# A nanobody against a bacterial carrier domain

The surface covered by this nanobody was a mostly helical face of a bacterial carrier domain-containing protein, together with the adjoining loops. It combined exposed hydrophobic side chains with polar and acidic ones.

Target sequence: MKDKIETIILEALNEVLEDNGIDHKLNSEDILFGDKGILDSMDLVNALVEIESRIADEFDKDISIVNEKAFSMKNSPFSNVNRLTEFVSELV

Starting nanobody: QVQLQESGGGLVQPGGSLRLSCAASGDISSYLKSGWYRQSPGKQRELVATILSRSRTRHVYSVKGRFTISRENAKNAWYLQMNSLKPEDTGVYYCHALTGSLNFSWGQGTQVTVSS

In silico complex, binder last:
């Protein structure tokens, strides 16, 4: 389950990067958002909504990643791929 | 603080149409997400449709082809055109925004009832 979730996350993130002309393949430890992150808020939100959609299709379960609680967490779930994978895995 | 106000809800027969409007109190041009959620009795609030940055849109599968989301930045508003309505579309519809400053906002909700 967690490996499949990470695969979905990486595919969605890399698709957003490719659409924006960013030639960088993400791995599980790359910094996504915030200080030195590769994504701005616009691309982050686009990617997160895509992840919600792909998770719903794969697991037949509606999850909410883009919400006020997630964006206000002290230890951000969006800082890197590992953190995001852990956060999404807890929602599934 | 951004204020959102829905309008256009009501009672309609199956197969009918409604158009929901969301009016924002401020400039929406930088919004990261402008959308619609709905909540049926006893259920969790769920996404219906959203407009994202770079002209991307997302509709949940159950409404794809029947509902269309649109946005008018000049009027600080976005809309949900609902066609071919079904009883399962019944619920309270909320407009929702995520601003460029990462602030979340919700409207008060408008009732949509699809019943013969």
């Amino acid at each position: 389950m967690k490996d499949k979730i990470e695969t979905i996350i990486l595919e969605a993130l890399n698709e957003v990067l490719e659409d924006n002309g960013i030639d960088h393949k993400l791995n599980s430890e790359d910094i996504l958002f915030g200080d030195k992150g590769i994504l701005d808020s616009m691309d982050l939100v686009n990617a997160l909504v895509e992840i919600e959609s792909r998770i719903a299709d794969e697991f037949d379960k509606d999850i909410s990643i883009v919400n006020e609680k997630a964006f206000s967490m002290k230890n951000s779930p969006f800082s890197n791929v590992n953190r995001l994978t852990e956060f999404v895995s807890e929602l599934v | 603080q951004v204020q959102l106000q829905e309008s256009g809800g009501g009672l309609v027969q199956p197969g009918g149409s409604l158009r929901l409007s969301c009016a924002a109190s401020g400039d929406i041009s930088s919004y990261l997400k402008s959308g619609w959620y709905r909540q049926s009795p006893g259920k969790q609030r769920e996404l219906v449709a959203t407009i994202l940055s770079r002209s991307r849109t997302r509709h949940v599968y159950s409404v794809k082809g029947r509902f269309t989301i649109s946005r008018e930045n000049a009027k600080n508003a976005w809309y949900l055109q609902m066609n071919s309505l079904k009883p399962e579309d019944t619920g309270v519809y909320y407009c929702h925004a995520l601003t460029g400053s990462l602030n979340f906002s919700w409207g008060q909700g408008t009732q949509v009832t699809v019943s013969s």

Every structure and every effect on binding described here was computed, and none was measured. Residues are numbered sequentially along each chain, not by an antibody scheme.

In the starting model, the nanobody's first binding loop, CDR1, lay against target Ser41, Met42 and Val45. CDR2 followed the same helix and reached target Asp19 and Asn20, while CDR3 covered the region from target Val66 to Phe71. Each mutant was made from, and compared with, the best design up to that point, called the parent sequence.

## Loop contacts around target Met42 and Phe71

Ser53→Arg, in CDR2, gave a poorer predicted binder. The serine had rested against target Met42, with its backbone hydrogen-bonded to target Asn46. The mutant could not be placed reliably on the target, so its contacts were unknown, but a long arginine may have been hard to fit so close to the helix.

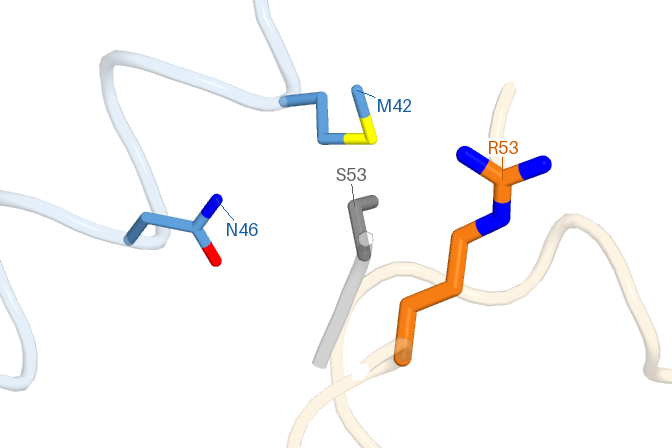
Ser53→Arg beside target Met42 and Asn46, with the old side chain in gray, the new one in orange and target residues in blue. Throughout, dashed lines are the polar contacts of just the one model drawn; only those that persist from model to model count as bonds in the text.

Phe104→Tyr, in CDR3, was predicted to diminish binding greatly. The phenylalanine had lain against target Val66, Asn67, Glu68 and Phe71, and no trustworthy arrangement emerged for the mutant. Tyrosine adds only a hydroxyl, which suggested that the site lacked either room or a hydrogen-bond partner at the tip of the ring.

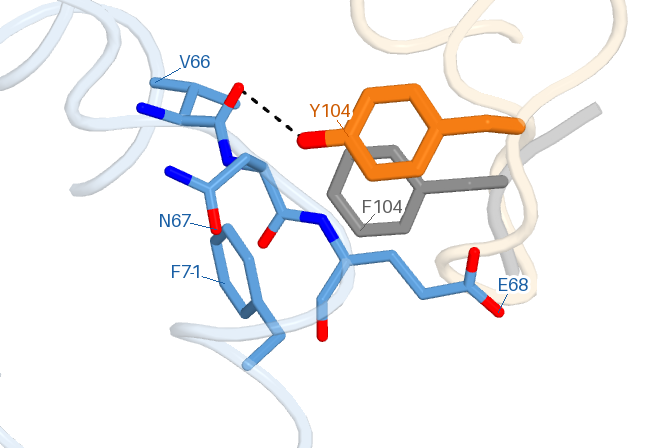
Phe104→Tyr with target Val66, Asn67, Glu68 and Phe71.

In CDR1, Leu32→Ile made a poorer predicted binder. Leucine had touched target Ser41, Met42 and Val45, whereas the mutant's position was uncertain. The two side chains match in size and are both hydrophobic, so the likely difficulty was shape: isoleucine branches closer to the backbone.

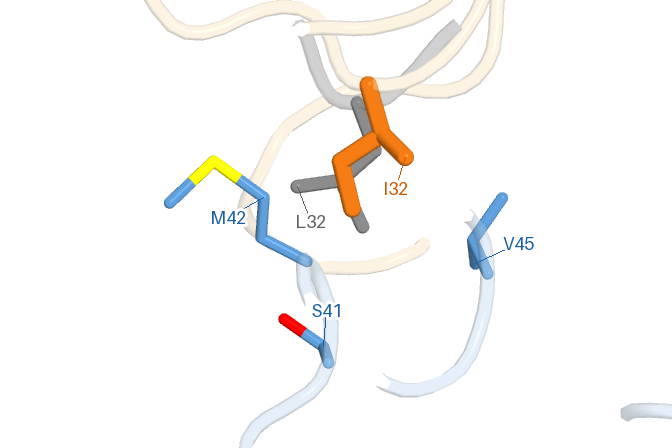
Leu32→Ile with target Ser41, Met42 and Val45.

The CDR2 mutant Ser53→Trp was a far poorer predicted binder. Its model was too uncertain to show what became of the contacts with target Met42 and Asn46. Taken with the arginine result, it pointed to limited space at this position, where a rigid double ring would be especially awkward.

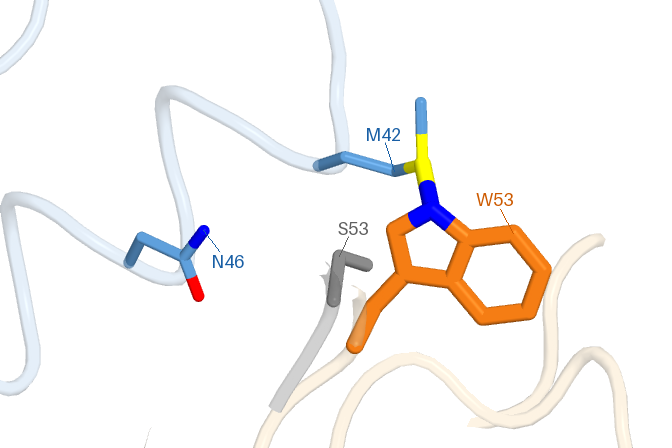
Ser53→Trp next to target Met42 and Asn46.

With Phe104→Ile in CDR3, predicted binding diminished sharply. No dependable complex showed whether isoleucine could reach the patch from target Val66 to Phe71. Since tyrosine had also fared badly, neither hydrophobicity nor aromaticity alone seemed sufficient, and the flat, unsubstituted ring probably mattered.

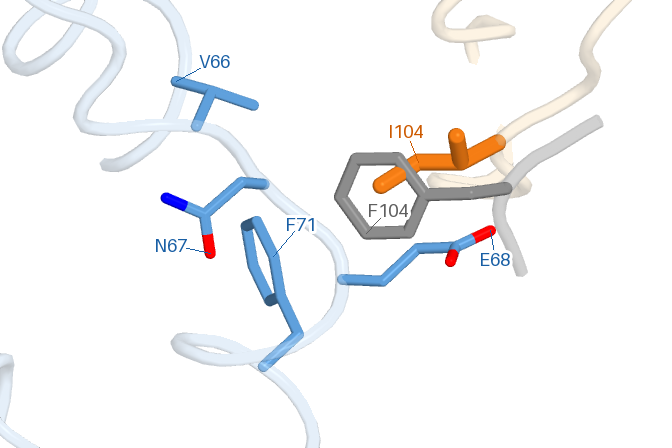
Phe104→Ile with target Val66, Asn67, Glu68 and Phe71.

Nearby in CDR3, Leu102→Ile produced a much poorer predicted binder. The leucine had leaned on target Phe71, and the mutant had no well-defined placement. Moving the branch point may have spoiled the fit against that ring or altered the loop, although the contacts did not explain so large an effect.

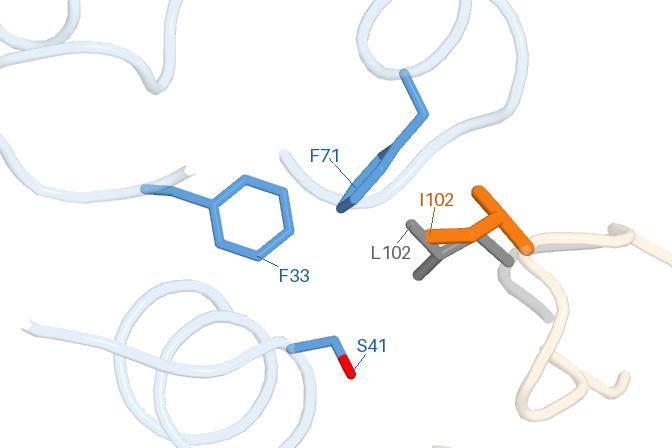
Leu102→Ile, overlaid on the pose of the parent sequence, with target Phe33, Ser41 and Phe71.

Arg54→Tyr, in CDR2, was predicted to diminish binding. Arginine had formed a salt bridge with target Asp43, hydrogen-bonded to Asn20 and lain along Met42. Tyrosine kept only the Met42 contact, implying that the charged tip of the arginine contributed something a neutral ring could not. The starting design remained the parent sequence.

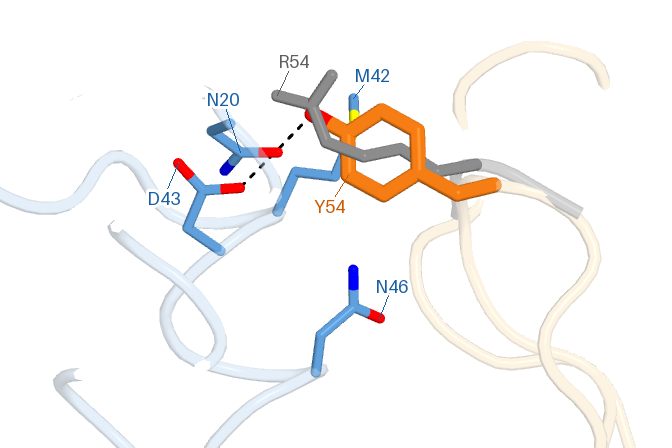
Arg54→Tyr with target Asn20, Met42, Asp43 and Asn46.

## CDR2 over target Asn46

Leu52→Thr, in CDR2, gave a better predicted binder. Like leucine, threonine touched target Asn46 and Val49, but it also hydrogen-bonded to Asn46. A side chain bearing both a hydroxyl and a methyl plausibly suited a spot where an amide adjoined a hydrophobic residue.

The benefit may also have come from adjustments elsewhere. Binder Lys33 gained contact with target Val66, including a hydrogen bond to its backbone, and binder Arg54 reached target Asn46. Framework Glu46 no longer sat near the like charge of target Asp62. Contacts were lost between binder Arg58 and target Val49, and between binder Leu98 and target Val45. Thr52 was carried forward in the parent sequence.

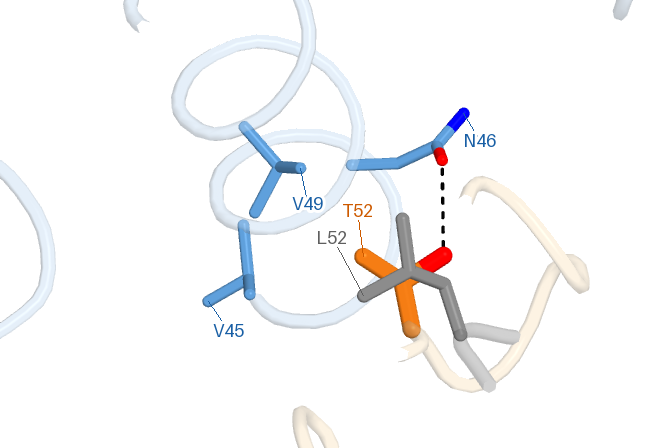
Leu52→Thr with target Val45, Asn46 and Val49.

## Along CDR3 and CDR1

Thr99→Asn, in CDR3, left predicted binding essentially unchanged. Neither residue made lasting contact with the target, so exchanging one small polar side chain for another presumably had little to act on. Threonine was retained.

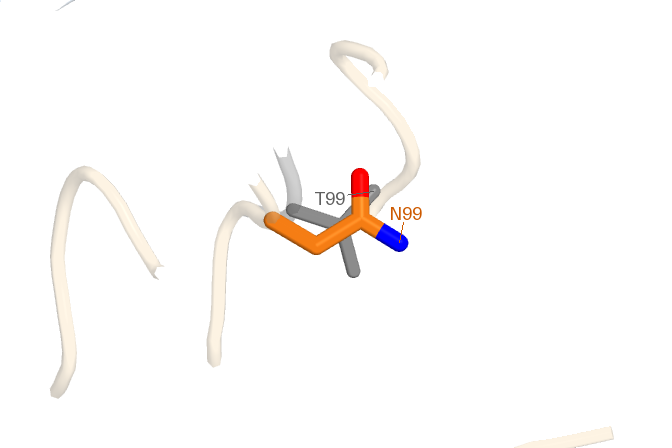
Thr99→Asn, with no target residue near enough to be drawn.

The CDR1 mutant Ser29→Arg was predicted to bind about as well as the parent sequence and was not kept. Serine had no persistent partner, and arginine only grazed target Met42. Although the target was acidic, the added positive charge found no salt bridge.

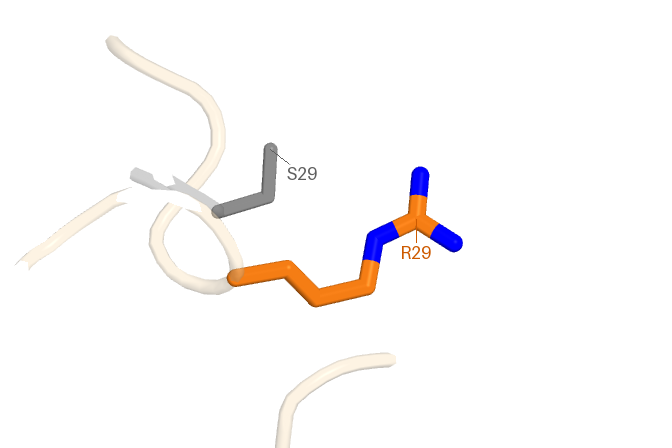
Ser29→Arg, with no target residue within drawing range.

Phe104→Glu, in CDR3, yielded a poorer predicted binder. In this parent sequence the ring had contacted target Asn67, Glu68 and Phe71. Glutamate touched only Glu68, bringing like charges together. Binder Leu98 also lost target Phe71, and binder Arg56 lost its hydrogen bond to target Asn46 and its packing against Glu50. New hydrogen bonds from binder Ser53 and Arg54 to target Asn46 apparently did not compensate. Loss of the phenyl ring's fit was again a likely cause, here with repulsion added.

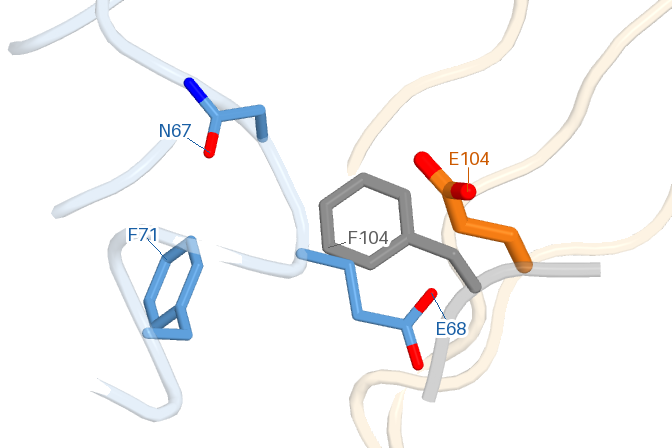
Phe104→Glu with target Asn67, Glu68 and Phe71.

In CDR1, Lys33→Ile had no appreciable effect on predicted binding. Lysine had touched target Val66 and hydrogen-bonded to its backbone, whereas isoleucine met target Val45 instead. Binder Arg56 also gave up its hydrogen bond to target Asn46 and its packing against Glu50. Gains and losses seemed to cancel, and the change was not adopted.

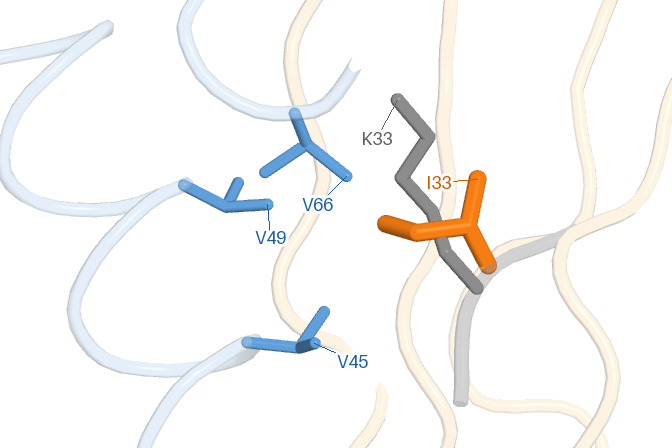
Lys33→Ile with target Val45, Val49 and Val66.

Ser30→Gly, also in CDR1, was neutral for predicted binding. Neither residue engaged the target consistently, and any extra backbone freedom from glycine made no evident difference. The parent sequence kept its serine.

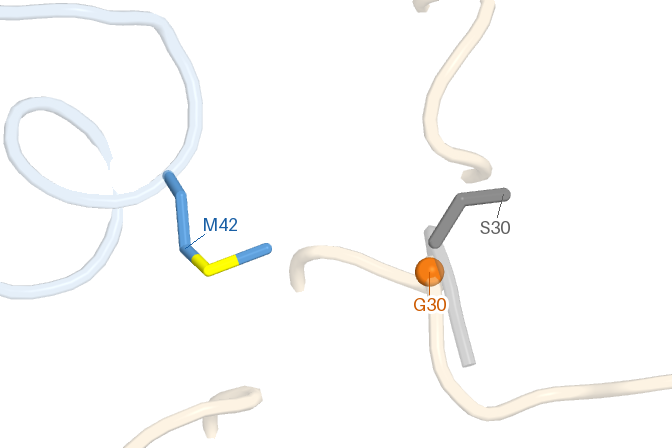
Ser30→Gly with target Met42.

Lys33→Leu, in the same loop, was predicted to boost binding. Leucine surrendered the hydrogen bond to the target backbone but touched both Val45 and Val66, where lysine and isoleucine had each reached only one. Spanning these hydrophobic target residues was a plausible source of the gain.

Elsewhere, hydrogen bonds formed from binder Ser53 to target Asn46 and from binder Arg54 to target Asn20, and framework Tyr61 met target Asp60. Binder Arg56 lost the same interactions as in the isoleucine mutant. Leu33 joined Thr52 in the parent sequence.

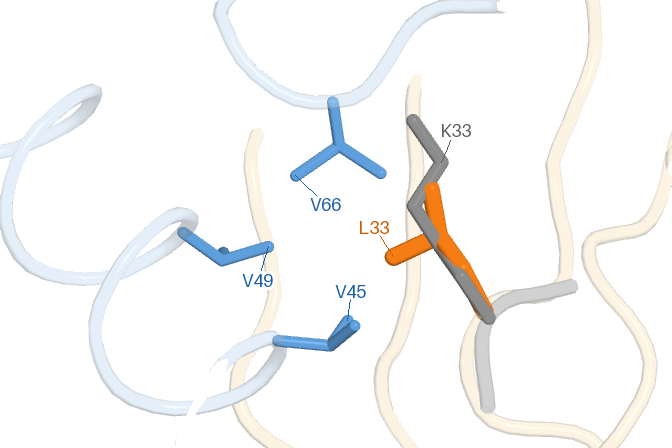
Lys33→Leu with target Val45, Val49 and Val66.

At the same position, Leu33→Phe gave a poorer predicted binder. The ring kept target Val66 but lost Val45, and framework Tyr61 lost its contacts with target Ala56 and Asp60. The bulkier residue may have shifted the nanobody on the surface, suggesting that shape counted for more than hydrophobic size. Leucine stayed.

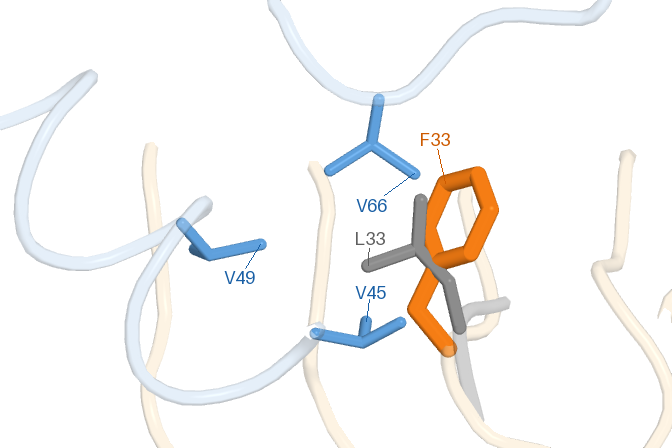
Leu33→Phe with target Val45, Val49 and Val66.

## CDR2 and CDR3 beside the helix from target Ser41 onward

The CDR2 mutant Ser53→Asp roughly matched the parent sequence in predicted binding and was not carried forward. Aspartate preserved both the contact with target Met42 and the hydrogen bond to Asn46. This fitted the idea that the position accepted compact residues, although arginine and tryptophan had been tried in an earlier parent sequence.

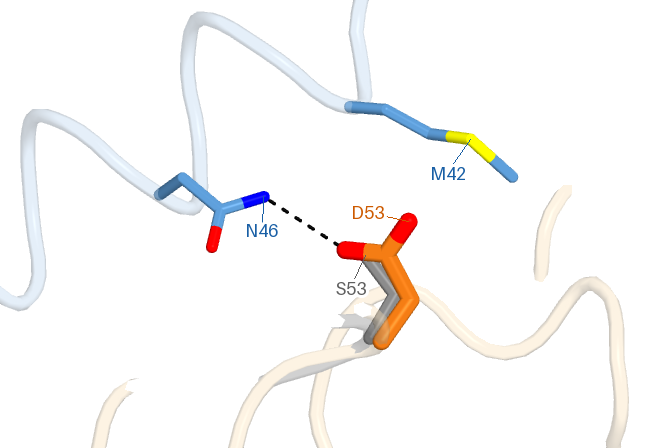
Ser53→Asp with target Met42 and Asn46.

Predicted binding held steady with Gly100→Pro in CDR3. Glycine had just brushed target Ser41, and proline had no regular contact. Binder Phe104 gained target Val66, while binder Arg54 lost target Asn20 and Met42. These shifts may have offset each other, and glycine was retained.

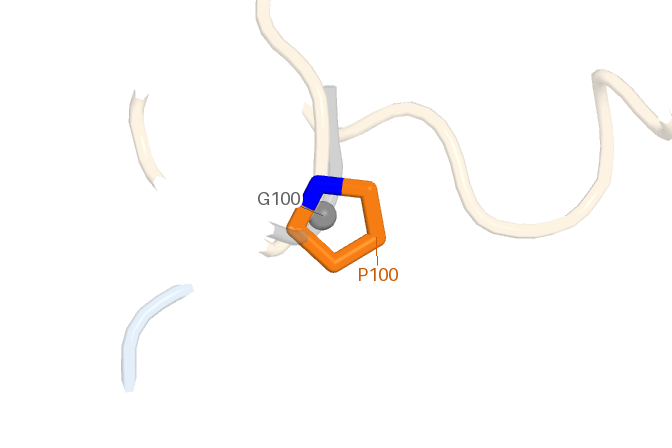
Gly100→Pro, with no target residue close enough to appear.

Arg56→Thr, in CDR2, neither boosted nor diminished predicted binding appreciably. Arginine had formed salt bridges with target Asp19 and Glu50 and touched Asn46. Threonine instead hydrogen-bonded to Asn46 and touched target Val49, which binder Arg58 now also reached. Binder Ser53 lost target Met42 and Asn46, and binder Arg54 lost target Asn20. The salt bridges thus appeared replaceable by other contacts, but the parent sequence stayed as it was.

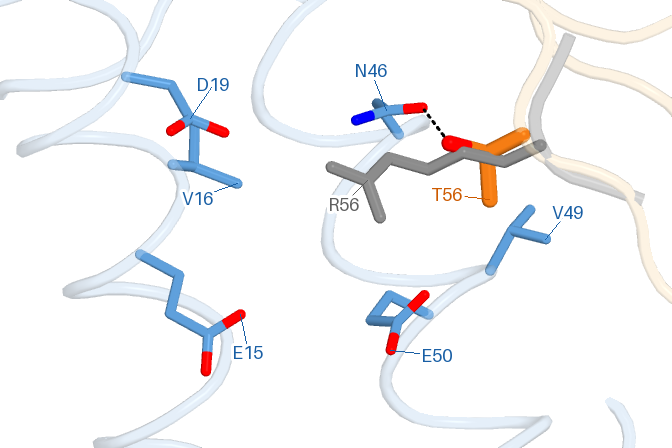
Arg56→Thr with target Glu15, Val16, Asp19, Asn46, Val49 and Glu50.

## The whole interface

The best design was Leu52→Thr + Lys33→Leu. It was a far better predicted binder than the starting nanobody, although confidence in its modelled interface was only moderate.

Final nanobody: QVQLQESGGGLVQPGGSLRLSCAASGDISSYLLSGWYRQSPGKQRELVATITSRSRTRHVYSVKGRFTISRENAKNAWYLQMNSLKPEDTGVYYCHALTGSLNFSWGQGTQVTVSS

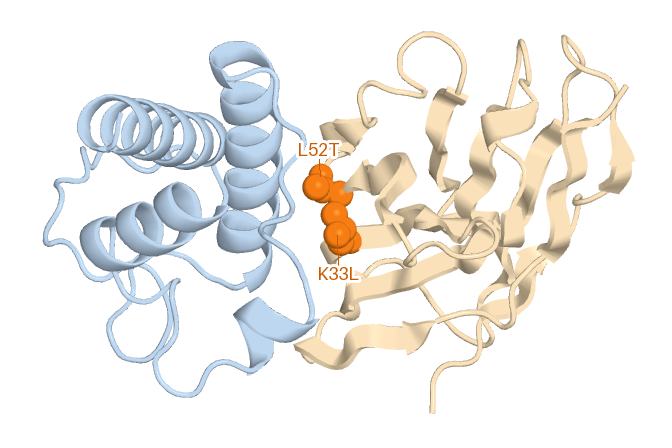
The whole final complex, with the target in pale blue, the binder in pale orange and the side chains that differ from the start as orange spheres.

The predictions favored precisely shaped hydrophobic side chains on the binder: Leu32 against target Met42 and Val45, Leu33 between target Val45 and Val66, and Leu102 and Phe104 around target Phe71. In CDR2 they favored a small hydrogen-bonding threonine at 52 and a compact serine or aspartate at 53, both facing target Asn46, with Arg54 paired to target Asp43. Binder Arg58, Val60, Tyr61 and Leu98 also made contacts, but were never varied.

Binder positions 29, 30, 56, 99 and 100 each tolerated the one change tried, without predicted benefit. The changes to avoid, according to the predictions, were bulky residues at 53, phenylalanine at 33, isoleucine at 32 or 102, tyrosine in place of the charged Arg54, and tyrosine, isoleucine or glutamate in place of Phe104.